The target was a putative restriction endonuclease domain-containing protein from Cyanophyceae; the sequence shown may be one domain of it.

Target sequence: MNAIQTTRLFTVNEYRQMAECGILKPEERTELIEGQVILMAAQKPPHAAISDNIEKYFRVLFEGVAAVRSQKPIVLSDRTEPEPDIALVRMQPRNYYDRHPTVEDLFLLVEVSDATLSFDINQKLAAYARSRVSDYWVADVNAGCIRIFRQPQNSEYLQQFFVHPGDLVTALAFPEKKIEIGQFFPS

Starting binder, a 68-residue minibinder: GLILLSATIAKLMVDQFLDIVENNKLSPKEKKKFRKIFKLFIEYFGEFYMDDESKKKFRKIAKLLKKR

Predicted complex (target, then binder):
């Protein structure tokens, strides 16, 4: 509590300057969440496997209609620049060569959660709702299911539900593209 | 939780900052840029994120950035 009282919040521009000058190195996987620099936990094998499965599934399913980004920055506000495990974004002719995607480019944001579930469904969820991320999925490694959050309002999502292996679901932006989430989790 | 993770990243950033400034010959333009970033760094981390070892490193960084 006392640390929060004295902490100045960084902008995305200030965060990038620290990375550019080498104070934040790429191997120190970090995110900027509402002005705070967050050190991401090392990926364990289940997290990595599920992330890879989702990425591979999405690259096939959304070929030609959306770009799939894995652990790359998305600029959600001037104080929030996460590196989500998977993001579906609008296709762009230069593939975001000149800038990172923003919330206006974003179709779907997916976090794969093992040890970080509480953070992903509390602090990150609130930050994503405030940034108006419309379709937010949390793949729960331990439970083997997906928690879906939609209809952001202020710091909350008005809609949330679970999807289990054997169920079919679609991304909000692509109602015609059925996703078999059982393909994300090893059998 | 997050406060502990913030303290961890603060120590890593202090070490990296000192390494860059101590082990590289910075041009006057680069020193000016690092001084600006150093001010932001102090404002972000404040006294609450720093143990005595990190505070000593901060003082060394400040001294090295003042040298010509």
């Amino acid at each position: 509590m006392n640390a929060i009282q004295t902490t100045r919040l960084f902008t995305v521009n200030e965060y990038r300057q620290m990375a550019e000058c080498g104070i934040l190195k790429p191997e120190e996987r970090t995110e900027l969440i509402e002005g705070q620099v967050i050190l991401m936990a090392a990926q364990k094998p289940p997290h990595a496997a599920i992330s890879d499965n989702i990425e591979k599934y999405f690259r096939v399913l959304f070929e030609g209609v959306a770009a799939v980004r894995s652990q790359k920055p998305i600029v959600l506000s001037d104080r929030t620049e996460p590196e989500p495990d998977i993001a579906l974004v609008r296709m762009q002719p230069r593939n975001y060569y000149d800038r990172h995607p923003t919330v206006e480019d974003l179709f779907l944001l997916v976090e794969v959660s093992d040890a970080t579930l509480s953070f992903d469904i509390n602090q990150k969820l609130a930050a994503y709702a405030r940034s108006r991320v419309s379709d937010y999925w949390v793949a729960d490694v331990n439970a083997g299911c997906i928690r879906i959050f939609r209809q952001p309002q202020n710091s909350e999502y008005l809609q949330q539900f679970f999807v289990h292996p054997g169920d079919l679901v679609t991304a909000l932006a692509f109602p015609e593209k059925k996703i078999e989430i059982g393909q994300f989790f090893p059998s | 939780g997050l406060i502990l993770l913030s303290a961890t990243i603060a120590k890593l950033m202090v070490d990296q900052f000192l390494d860059i400034v101590e082990n590289n010959k910075l041009s006057p333009k680069e020193k000016k840029k690092f001084r600006k970033i150093f001010k932001l760094f102090i404002e972000y981390f404040g006294e609450f994120y720093m143990d005595d070892e990190s505070k000593k490193k901060f003082r060394k960084i400040a001294k090295l950035l003042k040298k010509r």

Every effect reported here was inferred from how a structure prediction model scored the interface; neither the structures nor the outcomes were measured.

## Trial 1: L40A

The substitution was L40A, in the binder's second helix. Versus the parent, here the starting design, the L40A variant was probably an equally good binder, and the parent was kept. L40 had rested against the target's E14, whereas A40 made only slight contact with target residues R8 and F10. A leucine probably gained little beside a charged glutamate, so trimming it may have cost little. Elsewhere, binder Q16 gained a hydrogen bond to the backbone of target I23, while L2 and I37 lost their contacts with Q123 and C21.

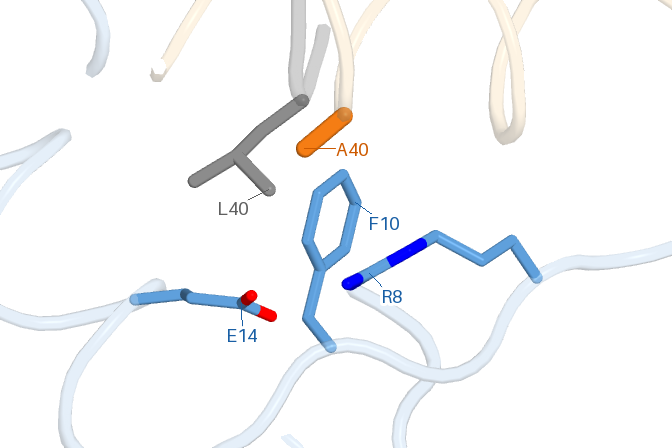
Binder position 40 in L40A, with the old side chain in gray, the new one in orange and target residues R8, F10 and E14 in blue. Each close-up shows one of several predicted models, with close polar atoms joined by dashes; the discussion ignores those that don't recur across predictions.

## Trial 2: Q16N, K33L, F41I

Three substitutions were made together: Q16N in helix 1, and K33L and F41I in helix 2. With all three swapped in, the binder was predicted to end up stronger, and they were carried forward. Q16 had lain against target I23 and K25; N16 kept both contacts and added hydrogen bonds to the I23 backbone and to E28. L33 lightly met target Q17 and C21, where K33 had no steady partner, and position 41 still only grazed I23. The pose also shifted, bringing F34 against I23. The polar amide of N16 seems suited to this site, but the gain cannot be assigned to any one substitution.

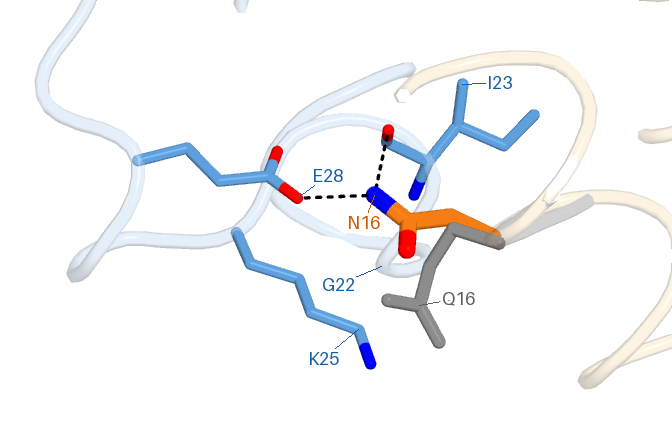
Binder position 16 in Q16N, with target residues G22, I23, K25 and E28.

## Trial 3: N16S

N16S altered the helix 1 residue just introduced. Predicted affinity for the N16S variant went down, and N16 was retained. S16 still touched target I23, but the contact with K25 and the hydrogen bonds to E28 and the I23 backbone were gone. Serine's shorter side chain probably could not reach all of these partners. Binder L12 and F48 also lost contacts, with L39 and Q5, although E43 gained a backbone-to-backbone hydrogen bond with R8.

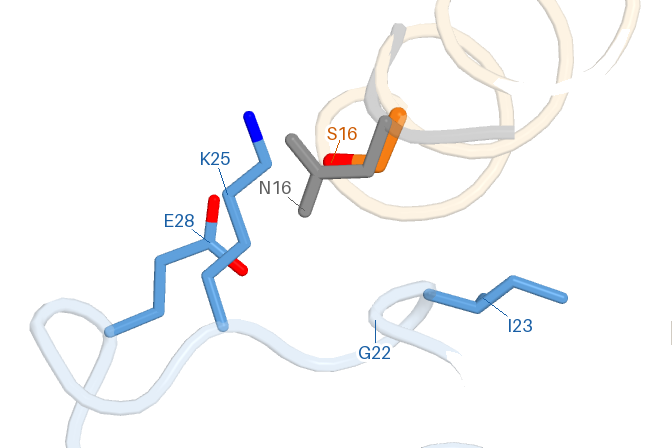
Binder position 16 in N16S, with target residues G22, I23, K25 and E28.

## Trial 4: I9L

I9L exchanged one aliphatic residue for another in helix 1. Upon I9L, the complex with the target was expected to form more readily, and L9 joined the parent. Both side chains lay against target V37, a fitting nonpolar partner for either. The only other listed change was a lost contact between binder F48 and target Q5, so the contacts do not explain the improvement.

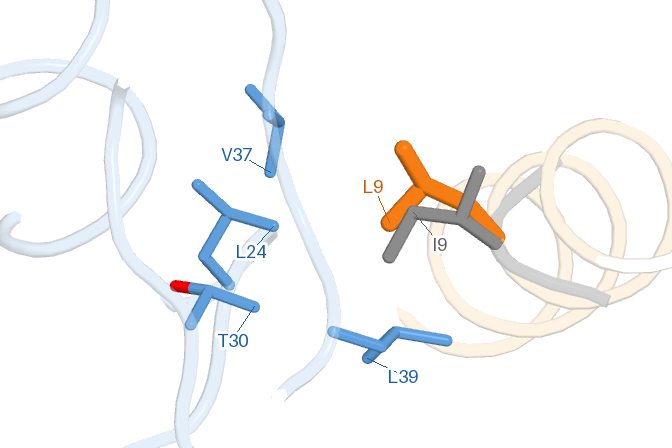
Binder position 9 in I9L, with target residues L24, T30, V37 and L39.

## Trial 5: N16D

N16D replaced the helix 1 amide with an acid of similar size. In the model, variant N16D behaved as a badly compromised binder, and the parent stood. N16 had contacted I23 and K25 and hydrogen-bonded to E28 and the I23 backbone. The variant had no reliable predicted placement, so its own contacts cannot be described. A likely factor is repulsion between the new negative charge and the target's E28.

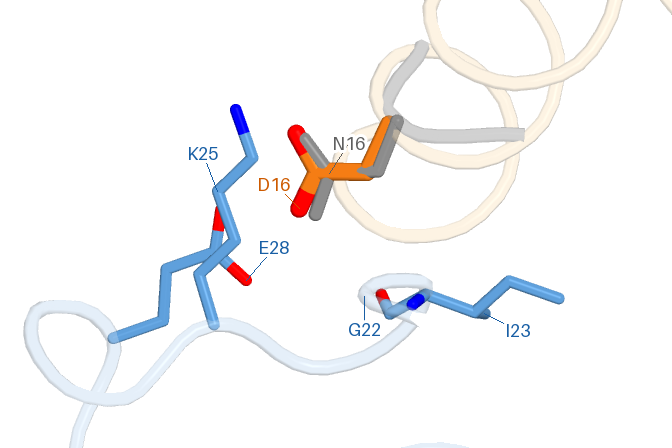
N16D laid onto the earlier design's pose, with target residues G22, I23, K25 and E28.

## Trial 6: F34Y, F45V, G46D

This trial combined F34Y and F45V in helix 2 with G46D in the following loop. Versus the parent, the combined variant was probably a much weaker binder, and none of the three was kept. F34 had sat against target C21 and I23; Y34 kept C21, hydrogen-bonded to its backbone and lost I23. F45's faint contact with Q5 vanished, and position 46 had no steady partner before or after. Contacts also disappeared between T8 and L39 and between Y44 and Q36, as did a hydrogen bond from E43's backbone to T7. These losses are consistent with the decline, but no single substitution can be blamed.

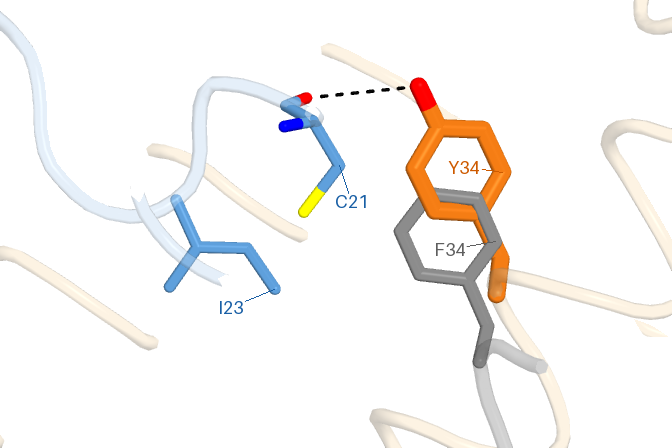
Binder position 34 in F34Y, with target residues C21 and I23.

## Trial 7: S6N, F17L, Y44L

S6N and F17L in helix 1 were combined with Y44L in helix 2. With these swapped in, the binder was predicted to end up much weaker, and the parent was unchanged. Position 6 had no steady target contact either way, and position 17 stayed against I23. Y44 had covered target F10 and Q36 and hydrogen-bonded to the V37 backbone; L44 met T7 instead. Leucine has neither an aromatic ring nor a hydrogen-bonding group, which may have contributed. The pose shifted too, and E43's backbone lost its hydrogen bond to T7, so the cause remains shared.

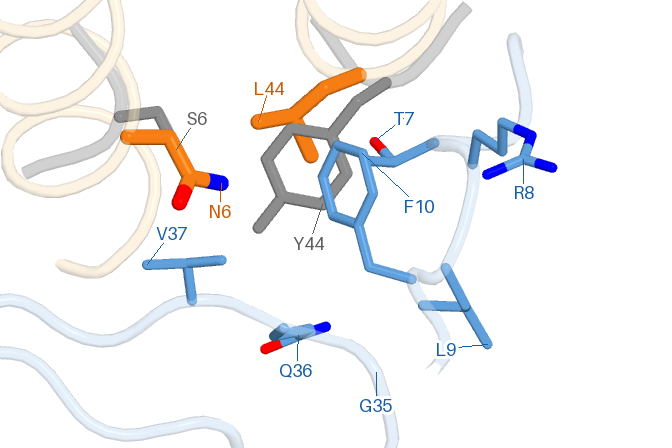
Binder positions 44 and 6 in Y44L and S6N, with target residues T7, R8, L9, F10, G35, Q36 and V37.

## Trial 8: F58A

F58A removed an aromatic ring from helix 3. Predicted affinity for the F58A variant stayed about the same, and F58 was retained. Neither side chain had a steady target contact, which probably explains the small effect. Even so, binder E43 lost its salt bridge with R8 and its backbone hydrogen bond to T7, while I41 gained contact with M18.

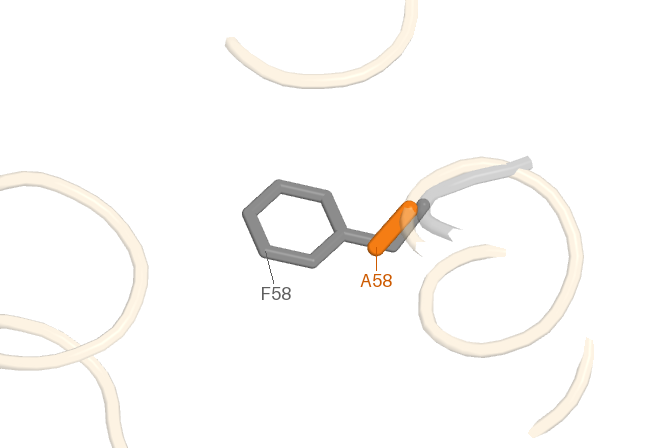
Binder position 58 in F58A, with no target residue close enough to be drawn.

## Trial 9: L40A

L40A was tried again, now in a parent carrying L9, N16, L33 and I41. Upon L40A, the complex was predicted to form more readily, and A40 was carried forward. L40 had lain against target R8 and E14; A40 only skimmed R8 and F10. In exchange, binder I20 gained contact with I23, and I41 with M18. The smaller side chain may have let neighboring residues settle against the target, a benefit not seen in the original background.

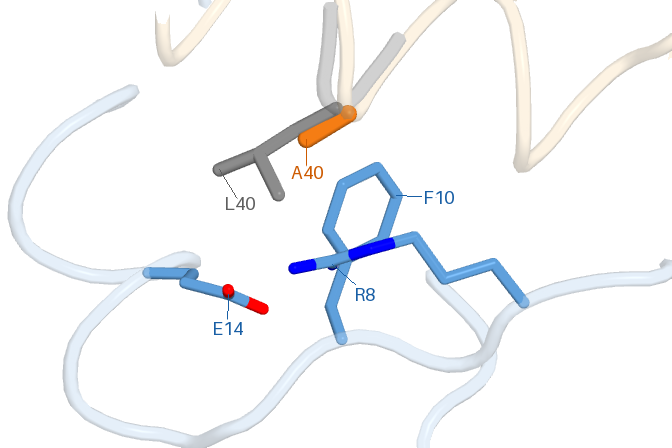
Binder position 40 in L40A, with target residues R8, F10 and E14.

## Trial 10: N16D

N16D was repeated in the parent containing A40. The variant again behaved, by prediction, as a severely compromised binder, and N16 stayed. The asparagine had the same contacts with I23, K25 and E28 as before, and the aspartate variant again lacked a trustworthy placement. Charge repulsion with E28 remains a plausible explanation in this second background.

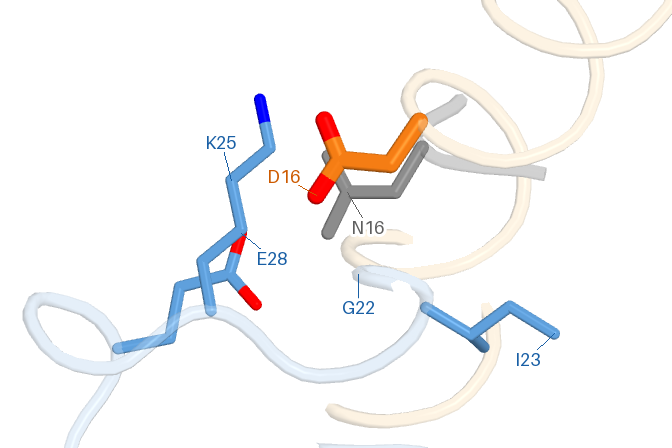
N16D laid onto the earlier design's pose, with target residues G22, I23, K25 and E28.

## Trial 11: Y44R

Y44R changed the helix 2 tyrosine alone. Versus the parent, the Y44R variant was probably a much weaker binder, and Y44 was kept. Y44 had touched target T6, F10 and Q36 and hydrogen-bonded to the V37 backbone. R44 held on to F10 and met T7, but lost the other partners, and binder I41 came away from M18 and I23. Arginine's flexible, charged chain was probably a poor replacement for an aromatic ring that also hydrogen-bonds.

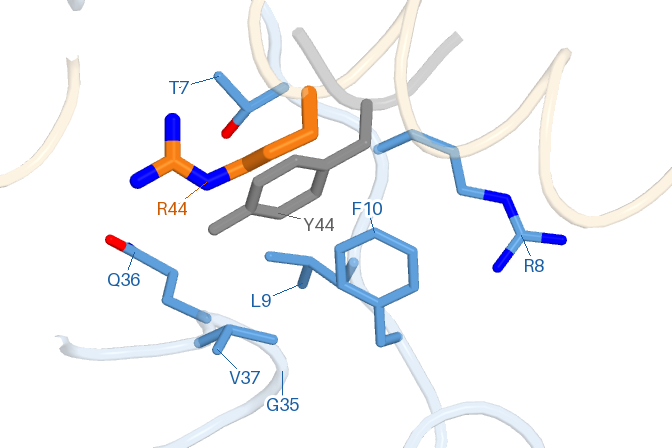
Binder position 44 in Y44R, with target residues T7, R8, L9, F10, G35, Q36 and V37.

## Trial 12: T8R, F34L, I37L

T8R in helix 1 was combined with F34L and I37L in helix 2. With them swapped in, the binder was predicted to end up stronger, and all three entered the parent. R8 of the binder kept T8's contact with target L39. L34 touched C21 and I23 more lightly than F34 had, while L37 reached Q17 and I23 as well as M18, the sole partner of I37. Binder L33 also gained Q17. The broader nonpolar contact at position 37 may have helped, but the three effects were not separated.

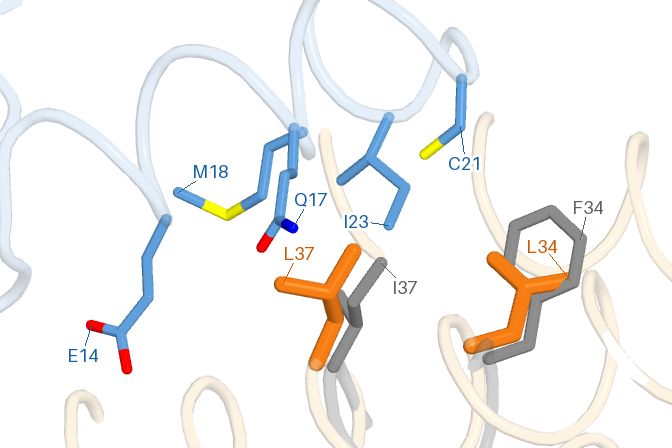
Binder positions 37 and 34 in I37L and F34L, with target residues E14, Q17, M18, C21 and I23.

## Trial 13: E43Y

E43Y replaced an acidic helix 2 residue with an aromatic one. Predicted affinity for the E43Y variant fell sharply, and E43 was retained. E43 had formed a salt bridge with target R8, while its backbone hydrogen-bonded to T7. The variant's placement was too uncertain to read contacts from. Tyrosine carries no negative charge to pair with R8, a likely reason for the loss.

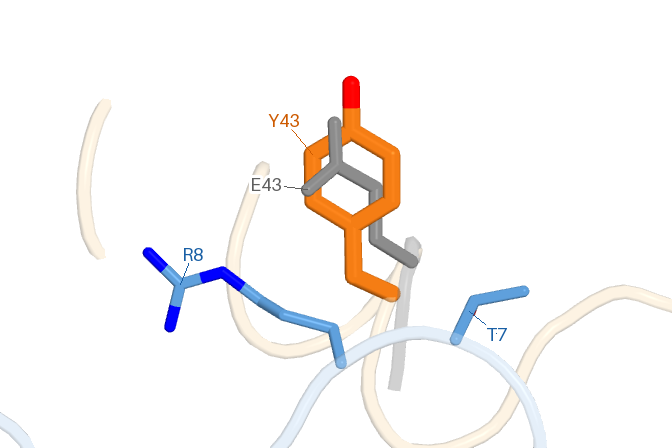
E43Y laid onto the earlier design's pose, with target residues T7 and R8.

## Trial 14: L5E, V14I, D15T

L5E, V14I and D15T were made together in helix 1. Upon these substitutions, the complex was predicted to form about as readily, and the parent was left as it was. Position 5 brushed target L39 before and after, and positions 14 and 15 had no steady target contact in either design. Such marginal positions probably had little influence on binding.

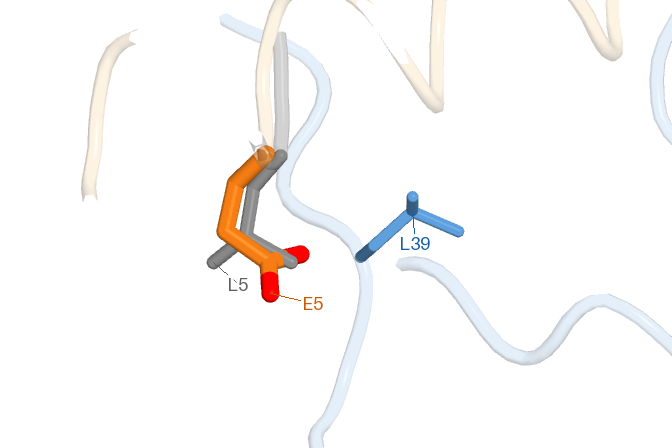
Binder position 5 in L5E, with target residue L39.

## Trial 15: I3K, E43A, Y44K

I3K in helix 1 was combined with E43A and Y44K in helix 2. In the model, this variant behaved as a badly compromised binder, and the parent was retained. I3 had rested on target M1, E43 had paired with R8, and Y44 had covered F10 and Q36 and hydrogen-bonded to the V37 backbone. No dependable placement was obtained for the variant. Losing E43's charge and Y44's ring probably mattered, though the share due to I3K is unknown.

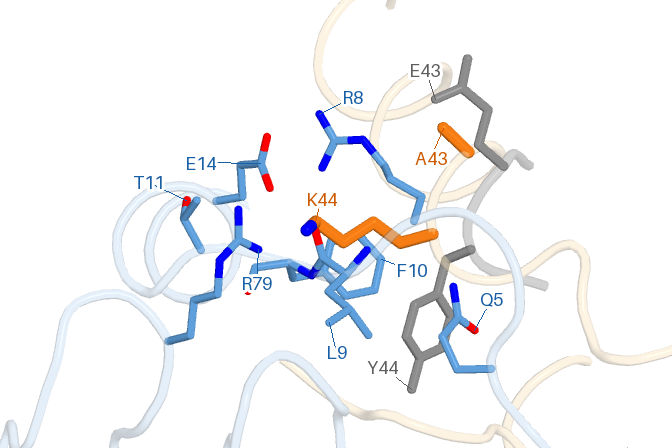
Y44K and E43A laid onto the earlier design's pose, with target residues Q5, R8, L9, F10, T11, E14 and R79.

## Final design and lessons

The best design overall was the parent set in trial 12, predicted to bind far more strongly than the start. It carries T8R, I9L, Q16N, K33L, F34L, I37L, L40A and F41I.

Final binder: GLILLSARLAKLMVDNFLDIVENNKLSPKEKKLLRKLFKAIIEYFGEFYMDDESKKKFRKIAKLLKKR

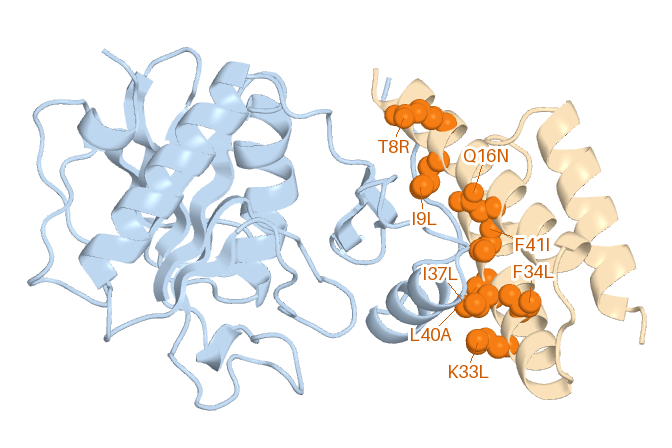
The whole final complex, with the target in pale blue, the binder in pale orange and the side chains that differ from the start as orange spheres.

The predictions favor a two-helix interface with a nonpolar core and a few exact polar contacts. At position 16, they favor asparagine, which serves I23, K25 and E28 together; serine was worse and aspartate much worse. At position 44, they favor tyrosine, since arginine alone was strongly unfavorable and both combinations that removed the tyrosine also failed. Position 43 appears to need an acid opposite the target's R8.

Around these, aliphatic residues at binder positions 9, 37 and 41 suit the target's V37, M18 and I23. Leucine was favored at 9; the choices at 37 and 41 came in combinations and are less certain. Alanine at 40 was neutral or helpful, depending on background. The predictions advise against an acid near E28 and against giving up the tyrosine at 44 or the charge at 43. Positions 5, 14, 15 and 58 appear more tolerant.